A tryptophan on a helix, close to a glycine and several charged residues, marked the site examined on the YD repeat-containing protein from Glycomycetaceae. The site also took in a neighboring strand and the loop that follows it.

Target sequence: MTWTWHFTDASGEPVEAPEGGDHSNQGDAESWLGEIWRDLAEEGAVMAILKEDDRTEYEMPLTSPE

Starting minibinder, 89 residues: MKAIHEIDGYEAEIDLSDSGKSALVRLRDLKTGKIIEVNVSDNDDQFFYYSKKNDFYMFRFKKDGIQFHAIVAIEDGELTAMFMTAVLN

Predicted starting complex, target first:
């Protein structure tokens, strides 16, 4: 089982993550997002989608409250 | 530590314990005023994670058929960001 993050901008276009997008478990994937979400938001990412293989676990908006 | 954030029609208040191993989460549904209050820790039905290296918390808990996921980032002892989403299960 491989846990992956997928990011999209406000237009729905993919935003490419830096290295380390594949994880062996959900907790590691979620920890990794905590490390890089600021960089992705600055690149225009507004949605983060967590998948286990082909299954979507959840989608989380990345709108900073400031 | 306490933070207030509005997301997905909820107002969320998170109060981290002194030990950093649990948090009291209060959610208020902004349309109905219903309050959900959960003490979240790392157990069979919940997920509570702290990254000392990256200085953030992640919570995952379920209440009333709704699963909540939250990321809370902290800088210099203050909340700098909170993301939260709700998934019906």
């Amino acid at each position: 089982m491989t846990w992956t993050w997928h990011f999209t901008d406000a237009s729905g276009e993919p935003v490419e993550a830096p290295e380390g997008g594949d994880h062996s478990n959900q907790g590691d994937a979620e920890s990794w997002l905590g490390e890089i979400w600021r960089d992705l938001a600055e690149e225009g990412a507004v949605m983060a989608i967590l998948k286990e293989d082909d299954r979507t676990e959840y989608e989380m908006p990345l709108t900073s409250p400031e | 530590m306490k933070a207030i954030h509005e997301i997905d029609g909820y107002e969320a208040e998170i109060d981290l314990s002194d030990s950093g191993k649990s948090a009291l989460v209060r959610l208020r549904d902004l349309k109905t005023g219903k309050i959900i209050e959960v003490n979240v820790s790392d157990n069979d039905d919940q997920f509570f994670y702290y990254s000392k290296k990256n200085d953030f918390y992640m919570f995952r808990f379920k209440k009333d058929g709704i699963q909540f996921h939250a990321i809370v980032a902290i800088e210099d002892g203050e909340l700098t960001a909170m993301f939260m989403t709700a998934v019906l299960n």

All structures and outcomes below were computed, so they are plausible predictions that no measurement has confirmed. Each step edited the binder and compared the result with the incumbent, the best design up to that point.

Step 1, F83T, was predicted to leave binding about the same. The starting design could not be placed reliably on the target, so there were no earlier contacts for comparison. The threonine, on binder strand 8, formed a hydrogen bond to the backbone of target P61, but this brought no overall advantage and the starting design remained the incumbent.

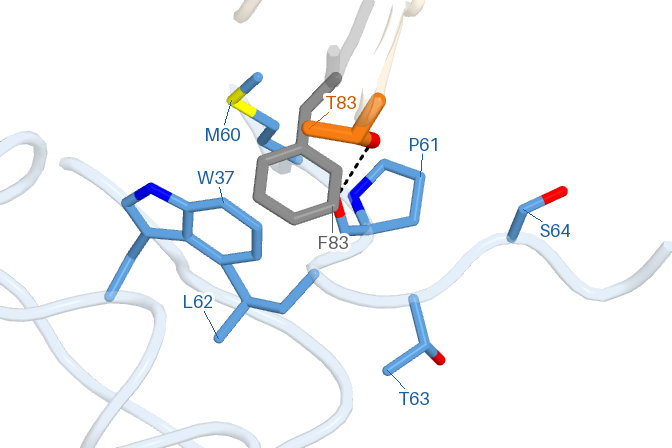
F83T near target W37 and M60 to S64, with the old side chain in gray, the new one in orange and target residues in blue. Here and below, any dashes link polar atoms that lie close in one sampled model; the text counts only contacts that most of the models share.

Step 2, F56S, was predicted to improve binding greatly. Where the incumbent had no dependable binding mode, the variant set its new serine, on strand 6, against target W37 and formed a hydrogen bond with it. A small hydroxyl side chain can approach an indole ring closely, whereas phenylalanine had probably held the binder's sheet away from the target helix. F56S was carried forward.

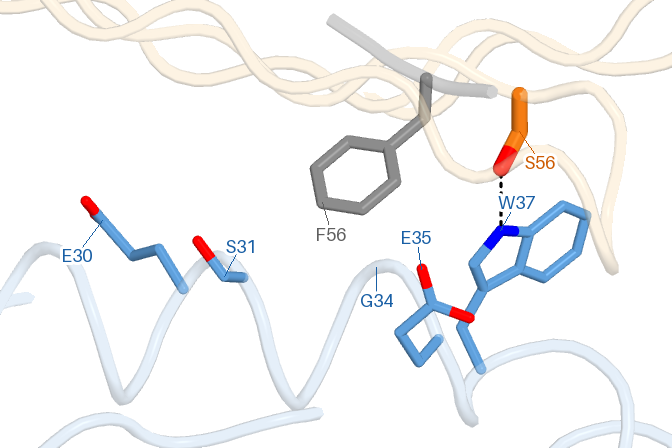
F56S beside target E30, S31, G34, E35 and W37.

In step 3, S51K+R60K was computed to be strongly unfavorable. Binder S51, on strand 5, had hydrogen-bonded to target E35 and the G34 backbone, and lysine there found no lasting partner. On strand 6, K60 preserved the arginine's salt bridge with target E30 but not its packing against Q26 and E30. Binder F47 also left target G27, E30 and S31, although binder Y50 reached target G34. The loss could not be assigned to either edit alone, and neither was kept.

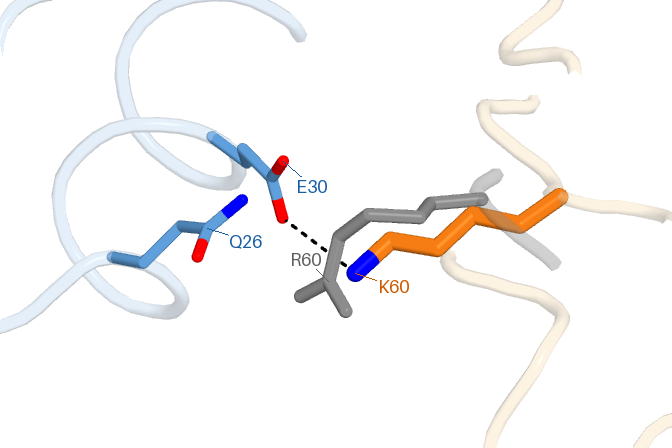
R60K beside target Q26 and E30.

Step 4, F83G, gave a design predicted to bind better. The phenylalanine had lain against target W37 and the stretch from M60 to S64, while glycine only grazed M60, P61 and L62. However, neighboring binder M82 gained packing against target W37 and a backbone-to-backbone hydrogen bond with T63. Removing the ring may have let strand 8 settle closer, outweighing contacts lost by binder H5, S51 and N54. This variant became the incumbent.

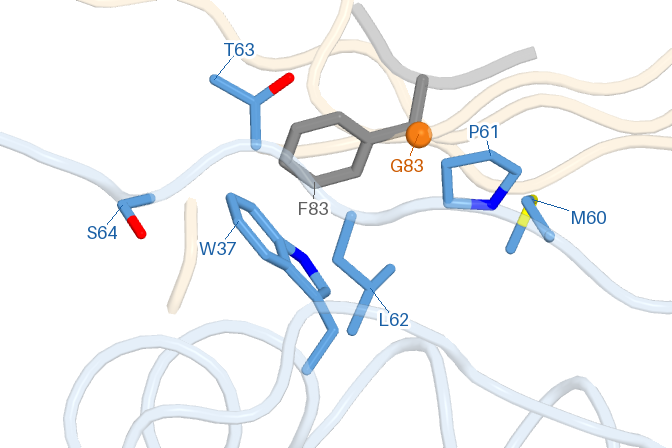
F83G beside target W37 and M60 to S64.

I71Y, in step 5, was predicted to impair binding severely. The isoleucine, on strand 7, had occupied a hydrophobic patch formed by target L33, W37 and M60. Tyrosine still touched these residues and added packing and a hydrogen bond at target G34. Yet binder S56 lost its packing against target W37, and binder Y49 and M58 parted from target G34 and W5, respectively. The larger ring probably wedged the surfaces apart, and I71 was retained.

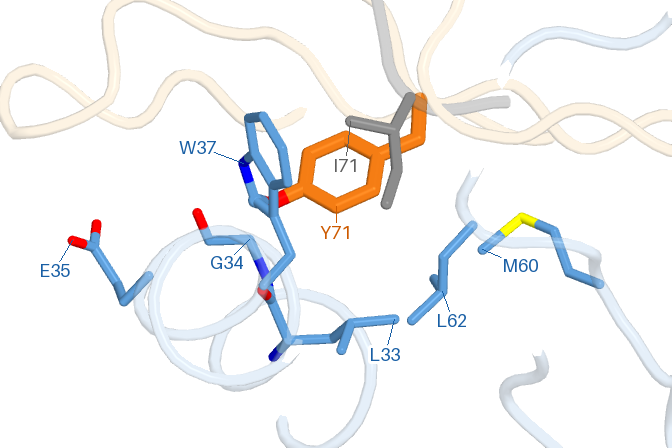
I71Y among target L33, G34, W37 and M60.

At step 6, the S51Y variant was predicted to bind much worse. Serine's hydrogen bond to target E35 gave way to tyrosine packing against S31, G34 and E35. Binder F47 and Y49 both lost contact with target S31, and Y49 also with target G34, suggesting that the new ring competed for helix surface that other aromatic residues already covered. The edit was dropped.

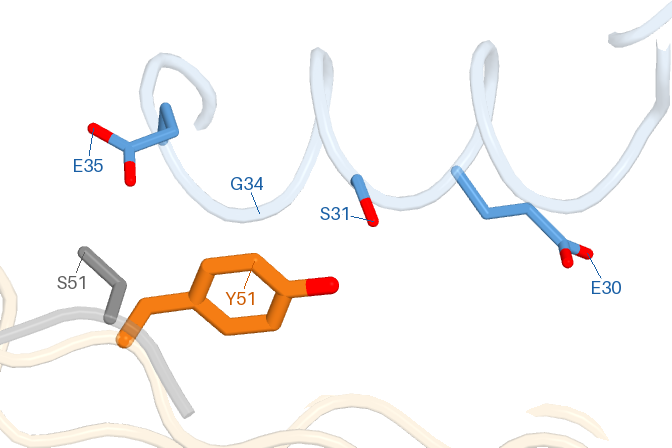
S51Y beside target E30, S31, G34 and E35.

Step 7, E75L, was computed to be roughly neutral. The glutamate, on strand 7, had formed a salt bridge with target R38, which leucine only brushed, and binder M82 gained packing against target T63. The ion pair appeared to contribute little, as is common when water competes for the charges. The incumbent was unchanged.

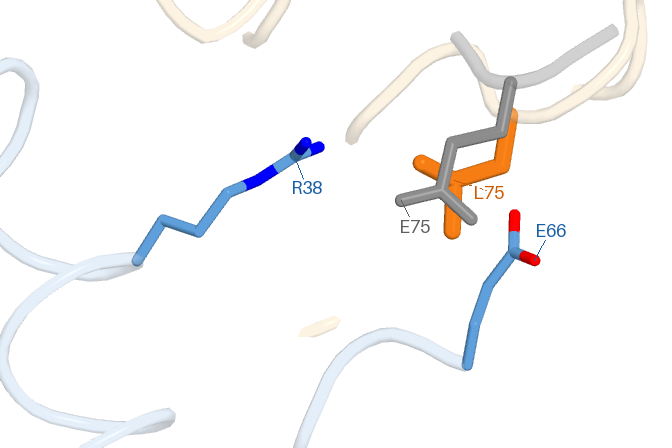
E75L with target R38 and E66.

In step 8, H69V+A81V was predicted to improve binding. On strand 7, histidine had touched target Y58, while valine reached both Y58 and M60, a nonpolar surface that plausibly suited it. On strand 8, alanine had made only glancing contact with target T63, and V81 hydrogen-bonded to it through the binder backbone. Binder I7 and S51 gained packing against target P61 and E35, respectively, and binder K62 formed a salt bridge with target E57. Both edits were carried forward, with their separate contributions unresolved.

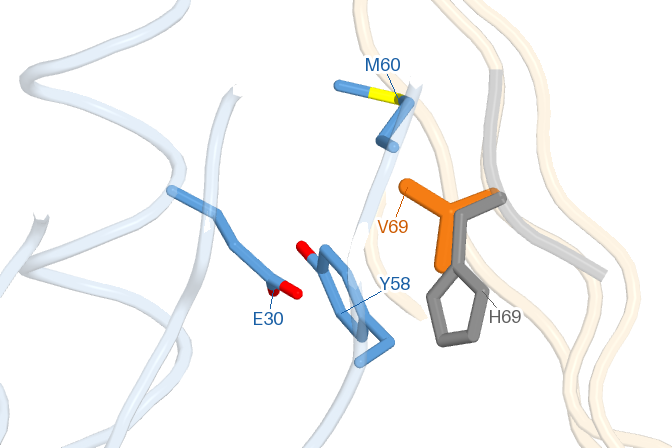
H69V with target E30, Y58 and M60.

Step 9, R60Y, was computed to be highly unfavorable. Tyrosine stayed against target E30 but gave up the arginine's salt bridge there and its contact with target Q26. Binder Q67 also lost contacts with target Q26 and Y58, and binder N54 its hydrogen bond to the target G34 backbone. A long, positively charged side chain seemed to fit this acidic spot better than a neutral ring, and R60 stayed.

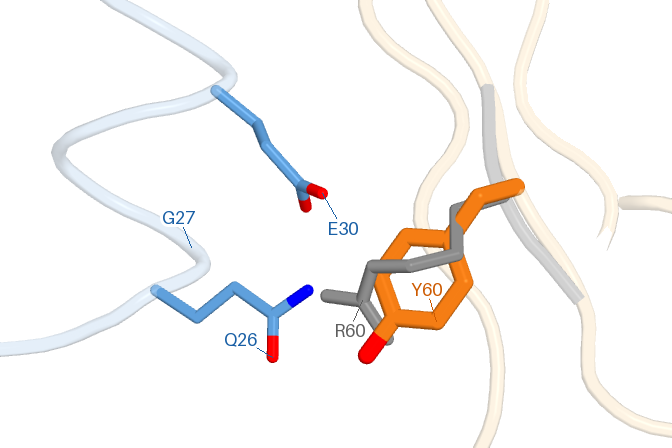
R60Y beside target Q26, G27 and E30.

E75Y, in step 10, made little difference to predicted binding. The salt bridge with target R38 disappeared, and tyrosine made no persistent contact in its place. Together with E75L, this suggested that binder position 75 was tolerant and its charge dispensable. The incumbent stood.

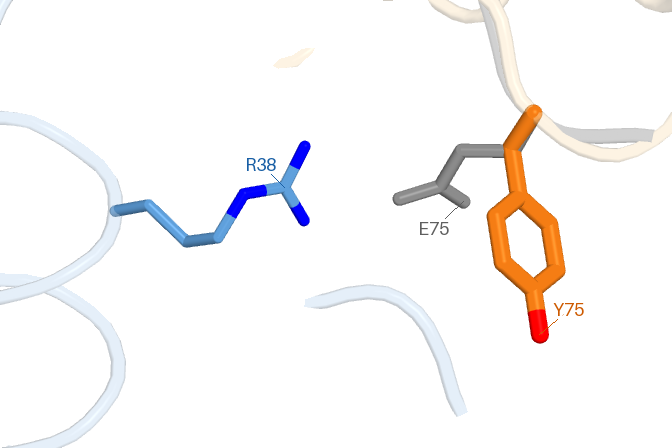
E75Y with target R38.

Step 11, S56T, was predicted to impair binding. Threonine kept both the hydrogen bond and the packing that serine had made with target W37. The losses lay nearby, between binder Y49 and target G34, binder K53 and target D39, and the binder N54 backbone and target R38. An added methyl group was apparently enough to shift the fit along the helix, and the edit was not kept.

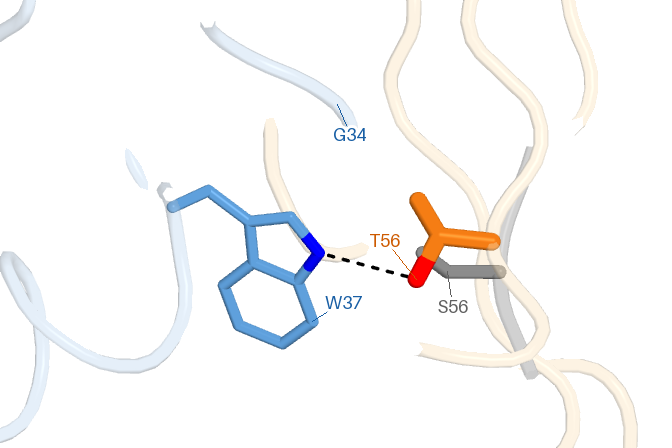
S56T beside target G34 and W37.

In step 12, S56F restored the starting residue, and the design was predicted to bind far worse. Phenylalanine rested on target G34 and made neither of serine's interactions with W37. Binder S51 lost its packing against target E35, and binder loop residue K53 lost its links to the target E35 backbone and D39. This supported the steric reading of step 2, and serine remained.

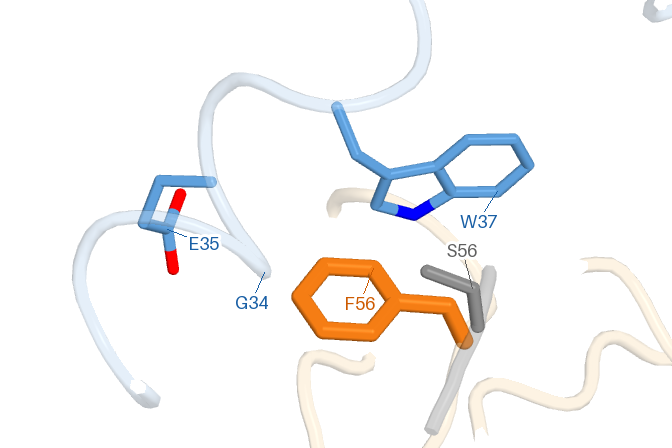
S56F beside target G34, E35 and W37.

Step 13, S56W, was computed to be strongly unfavorable. Tryptophan touched target G34 and W37 but lacked serine's hydrogen bond. Binder S51, N54 and M58 lost interactions with target E35, R38 and W5, respectively. Contact between the tryptophans evidently did not repay the disturbance around them, and the edit was discarded.

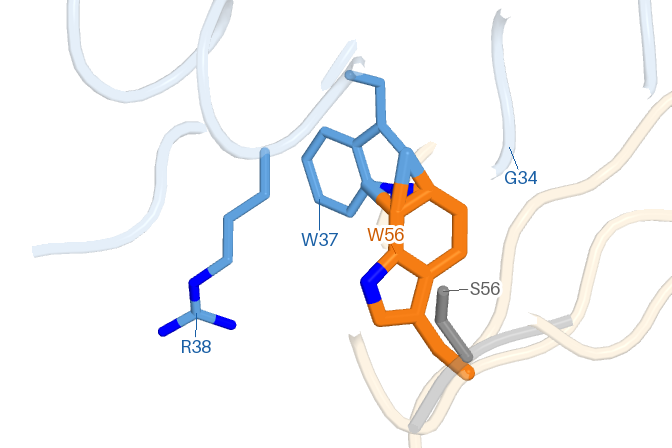
S56W beside target G34, W37 and R38.

At step 14, the S56L variant was predicted to bind worse. Leucine lay against target G34 and W37 without the hydrogen bond. Binder N54 gained packing against target R38, but binder Y49 and M58 left target G34, and binder S51 no longer packed against target E35. Serine was kept. The series was consistent with a size limit, since threonine and leucine carried clear penalties and the aromatic residues much larger ones.

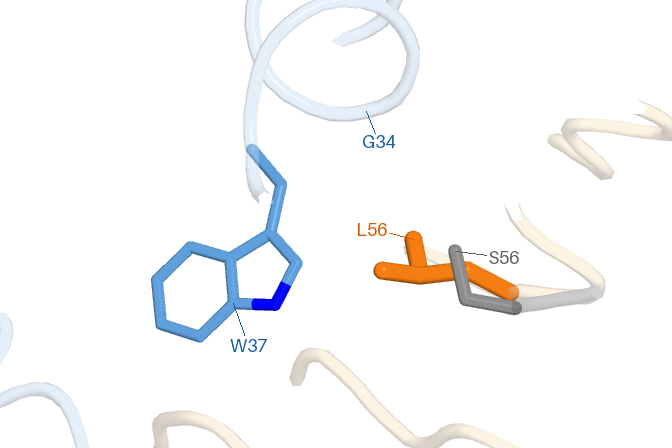
S56L beside target G34 and W37.

Step 15, R60P+Q67S, was predicted to impair binding greatly. Proline touched target E30 without the arginine's salt bridge or its reach to Q26. On strand 7, glutamine had hydrogen-bonded to target Q26 and E57 and rested against Y58, and the shorter serine maintained none of this. Binder F47, K53 and N54 also lost contacts along the target helix. Proline, which lacks a backbone NH, may have distorted strand 6, but the paired edits left the cause open. Neither was adopted.

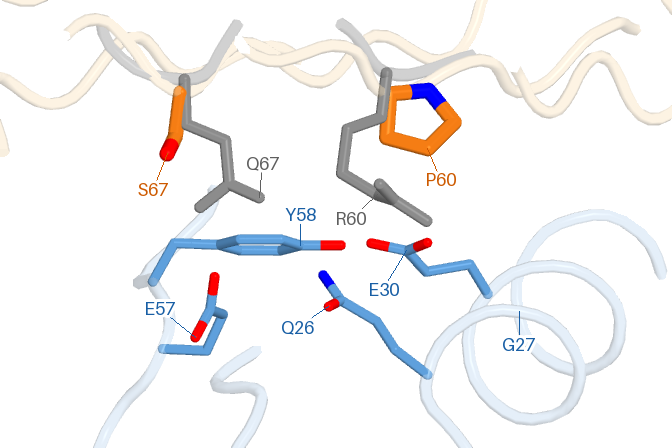
R60P+Q67S with target Q26, G27, E30, E57 and Y58.

M84Q, in step 16, was computed to be unfavorable. The methionine, on strand 8, had shared a backbone-to-backbone hydrogen bond with target P61, whereas glutamine bonded to the backbone of E59. Binder M82 gained packing against target L62 and T63, but binder I7 left target P61, and binder Q67 lost its hydrogen bonds to target Q26 and E57. The edit may have altered how the strand lay against the target, and M84 was retained.

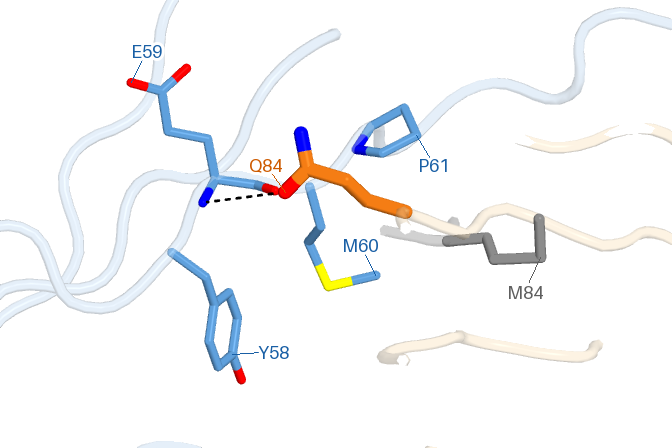
M84Q alongside target Y58, E59, M60 and P61.

Step 17, I71W, gave a design predicted to bind much worse. Tryptophan kept isoleucine's contacts with target W37 and M60 but exchanged L33 for L62. Binder Y49, S51 and K53 lost interactions with target G34, E35 and D39, respectively. As with tyrosine, a large ring in this patch probably displaced the surrounding interface. The incumbent was unchanged.

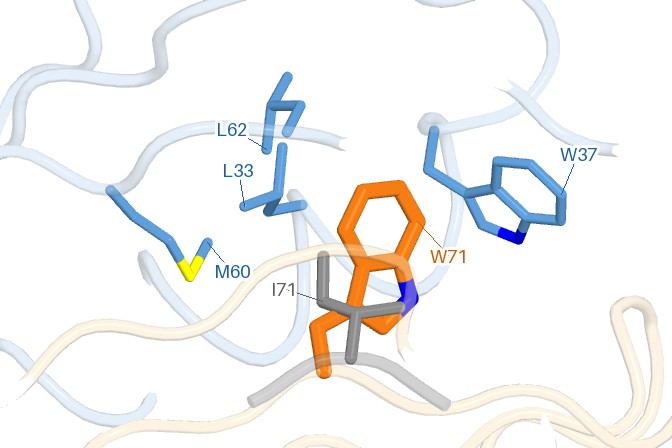
I71W among target L33, W37, M60 and L62.

In step 18, Y49A+Q67L was predicted to leave binding essentially unchanged. On strand 5, alanine gave up the tyrosine's packing against target S31, G34 and E35 and its hydrogen bond to E35. Leucine kept glutamine's contact with target Y58 but not its hydrogen bonds to Q26 and E57. Binder S51 traded packing against target E35 for a hydrogen bond to the G34 backbone, and binder M58 left target G34. The contacts did not explain why these losses cost so little. The edits were not carried forward.

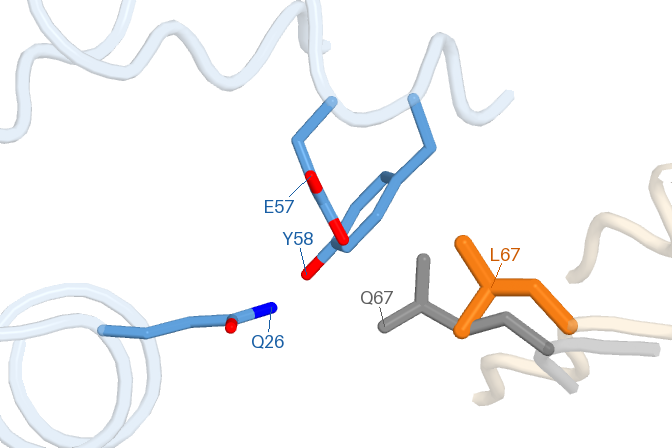
Q67L with target Q26, E57 and Y58.

The best design overall was the incumbent established in step 8, carrying F56S+H69V+A81V+F83G. It was predicted to bind far better than the start, and its interface was modelled with confidence.

Final sequence: MKAIHEIDGYEAEIDLSDSGKSALVRLRDLKTGKIIEVNVSDNDDQFFYYSKKNDSYMFRFKKDGIQFVAIVAIEDGELTVMGMTAVLN

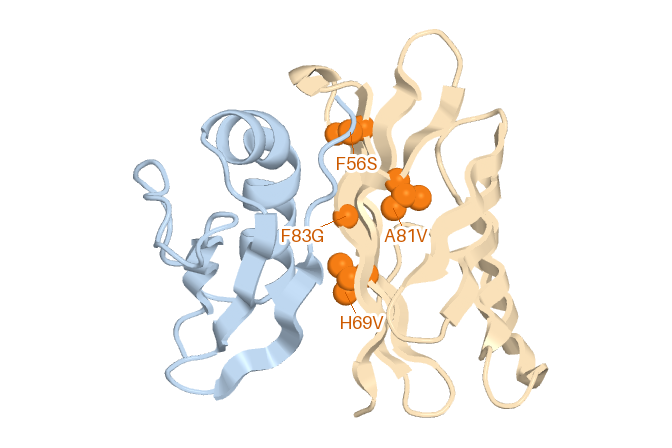
The whole final complex, with the target in pale blue, the binder in pale orange and the side chains that differ from the start as orange spheres.

Taken together, the predictions favored a binder sheet fitted closely around target W37 and the adjoining L33, Y58 and M60. On the binder, this meant serine at position 56 to hydrogen-bond with the tryptophan, and a medium-sized aliphatic residue, isoleucine, at 71. Glycine was preferred to phenylalanine at 83, where the flanking M82 and M84 made backbone hydrogen bonds with target T63 and P61. Valines at binder positions 69 and 81 were favored as a pair.

Around this core, the predictions favored binder R60 opposite target E30 and the small, polar S51 opposite target E35, while binder K53 and N54 held the end of the target helix. The charge at binder position 75 appeared optional, as did the Y49 ring and the Q67 hydrogen bonds when removed together. The binder changes to avoid were residues larger than serine at 56, aromatic rings at 51, 60 or 71, glutamine at 84, and the pairs S51K+R60K and R60P+Q67S. Large side chains facing the helix often made contacts of their own, but they were predicted to weaken binding, probably by disrupting those of their neighbors.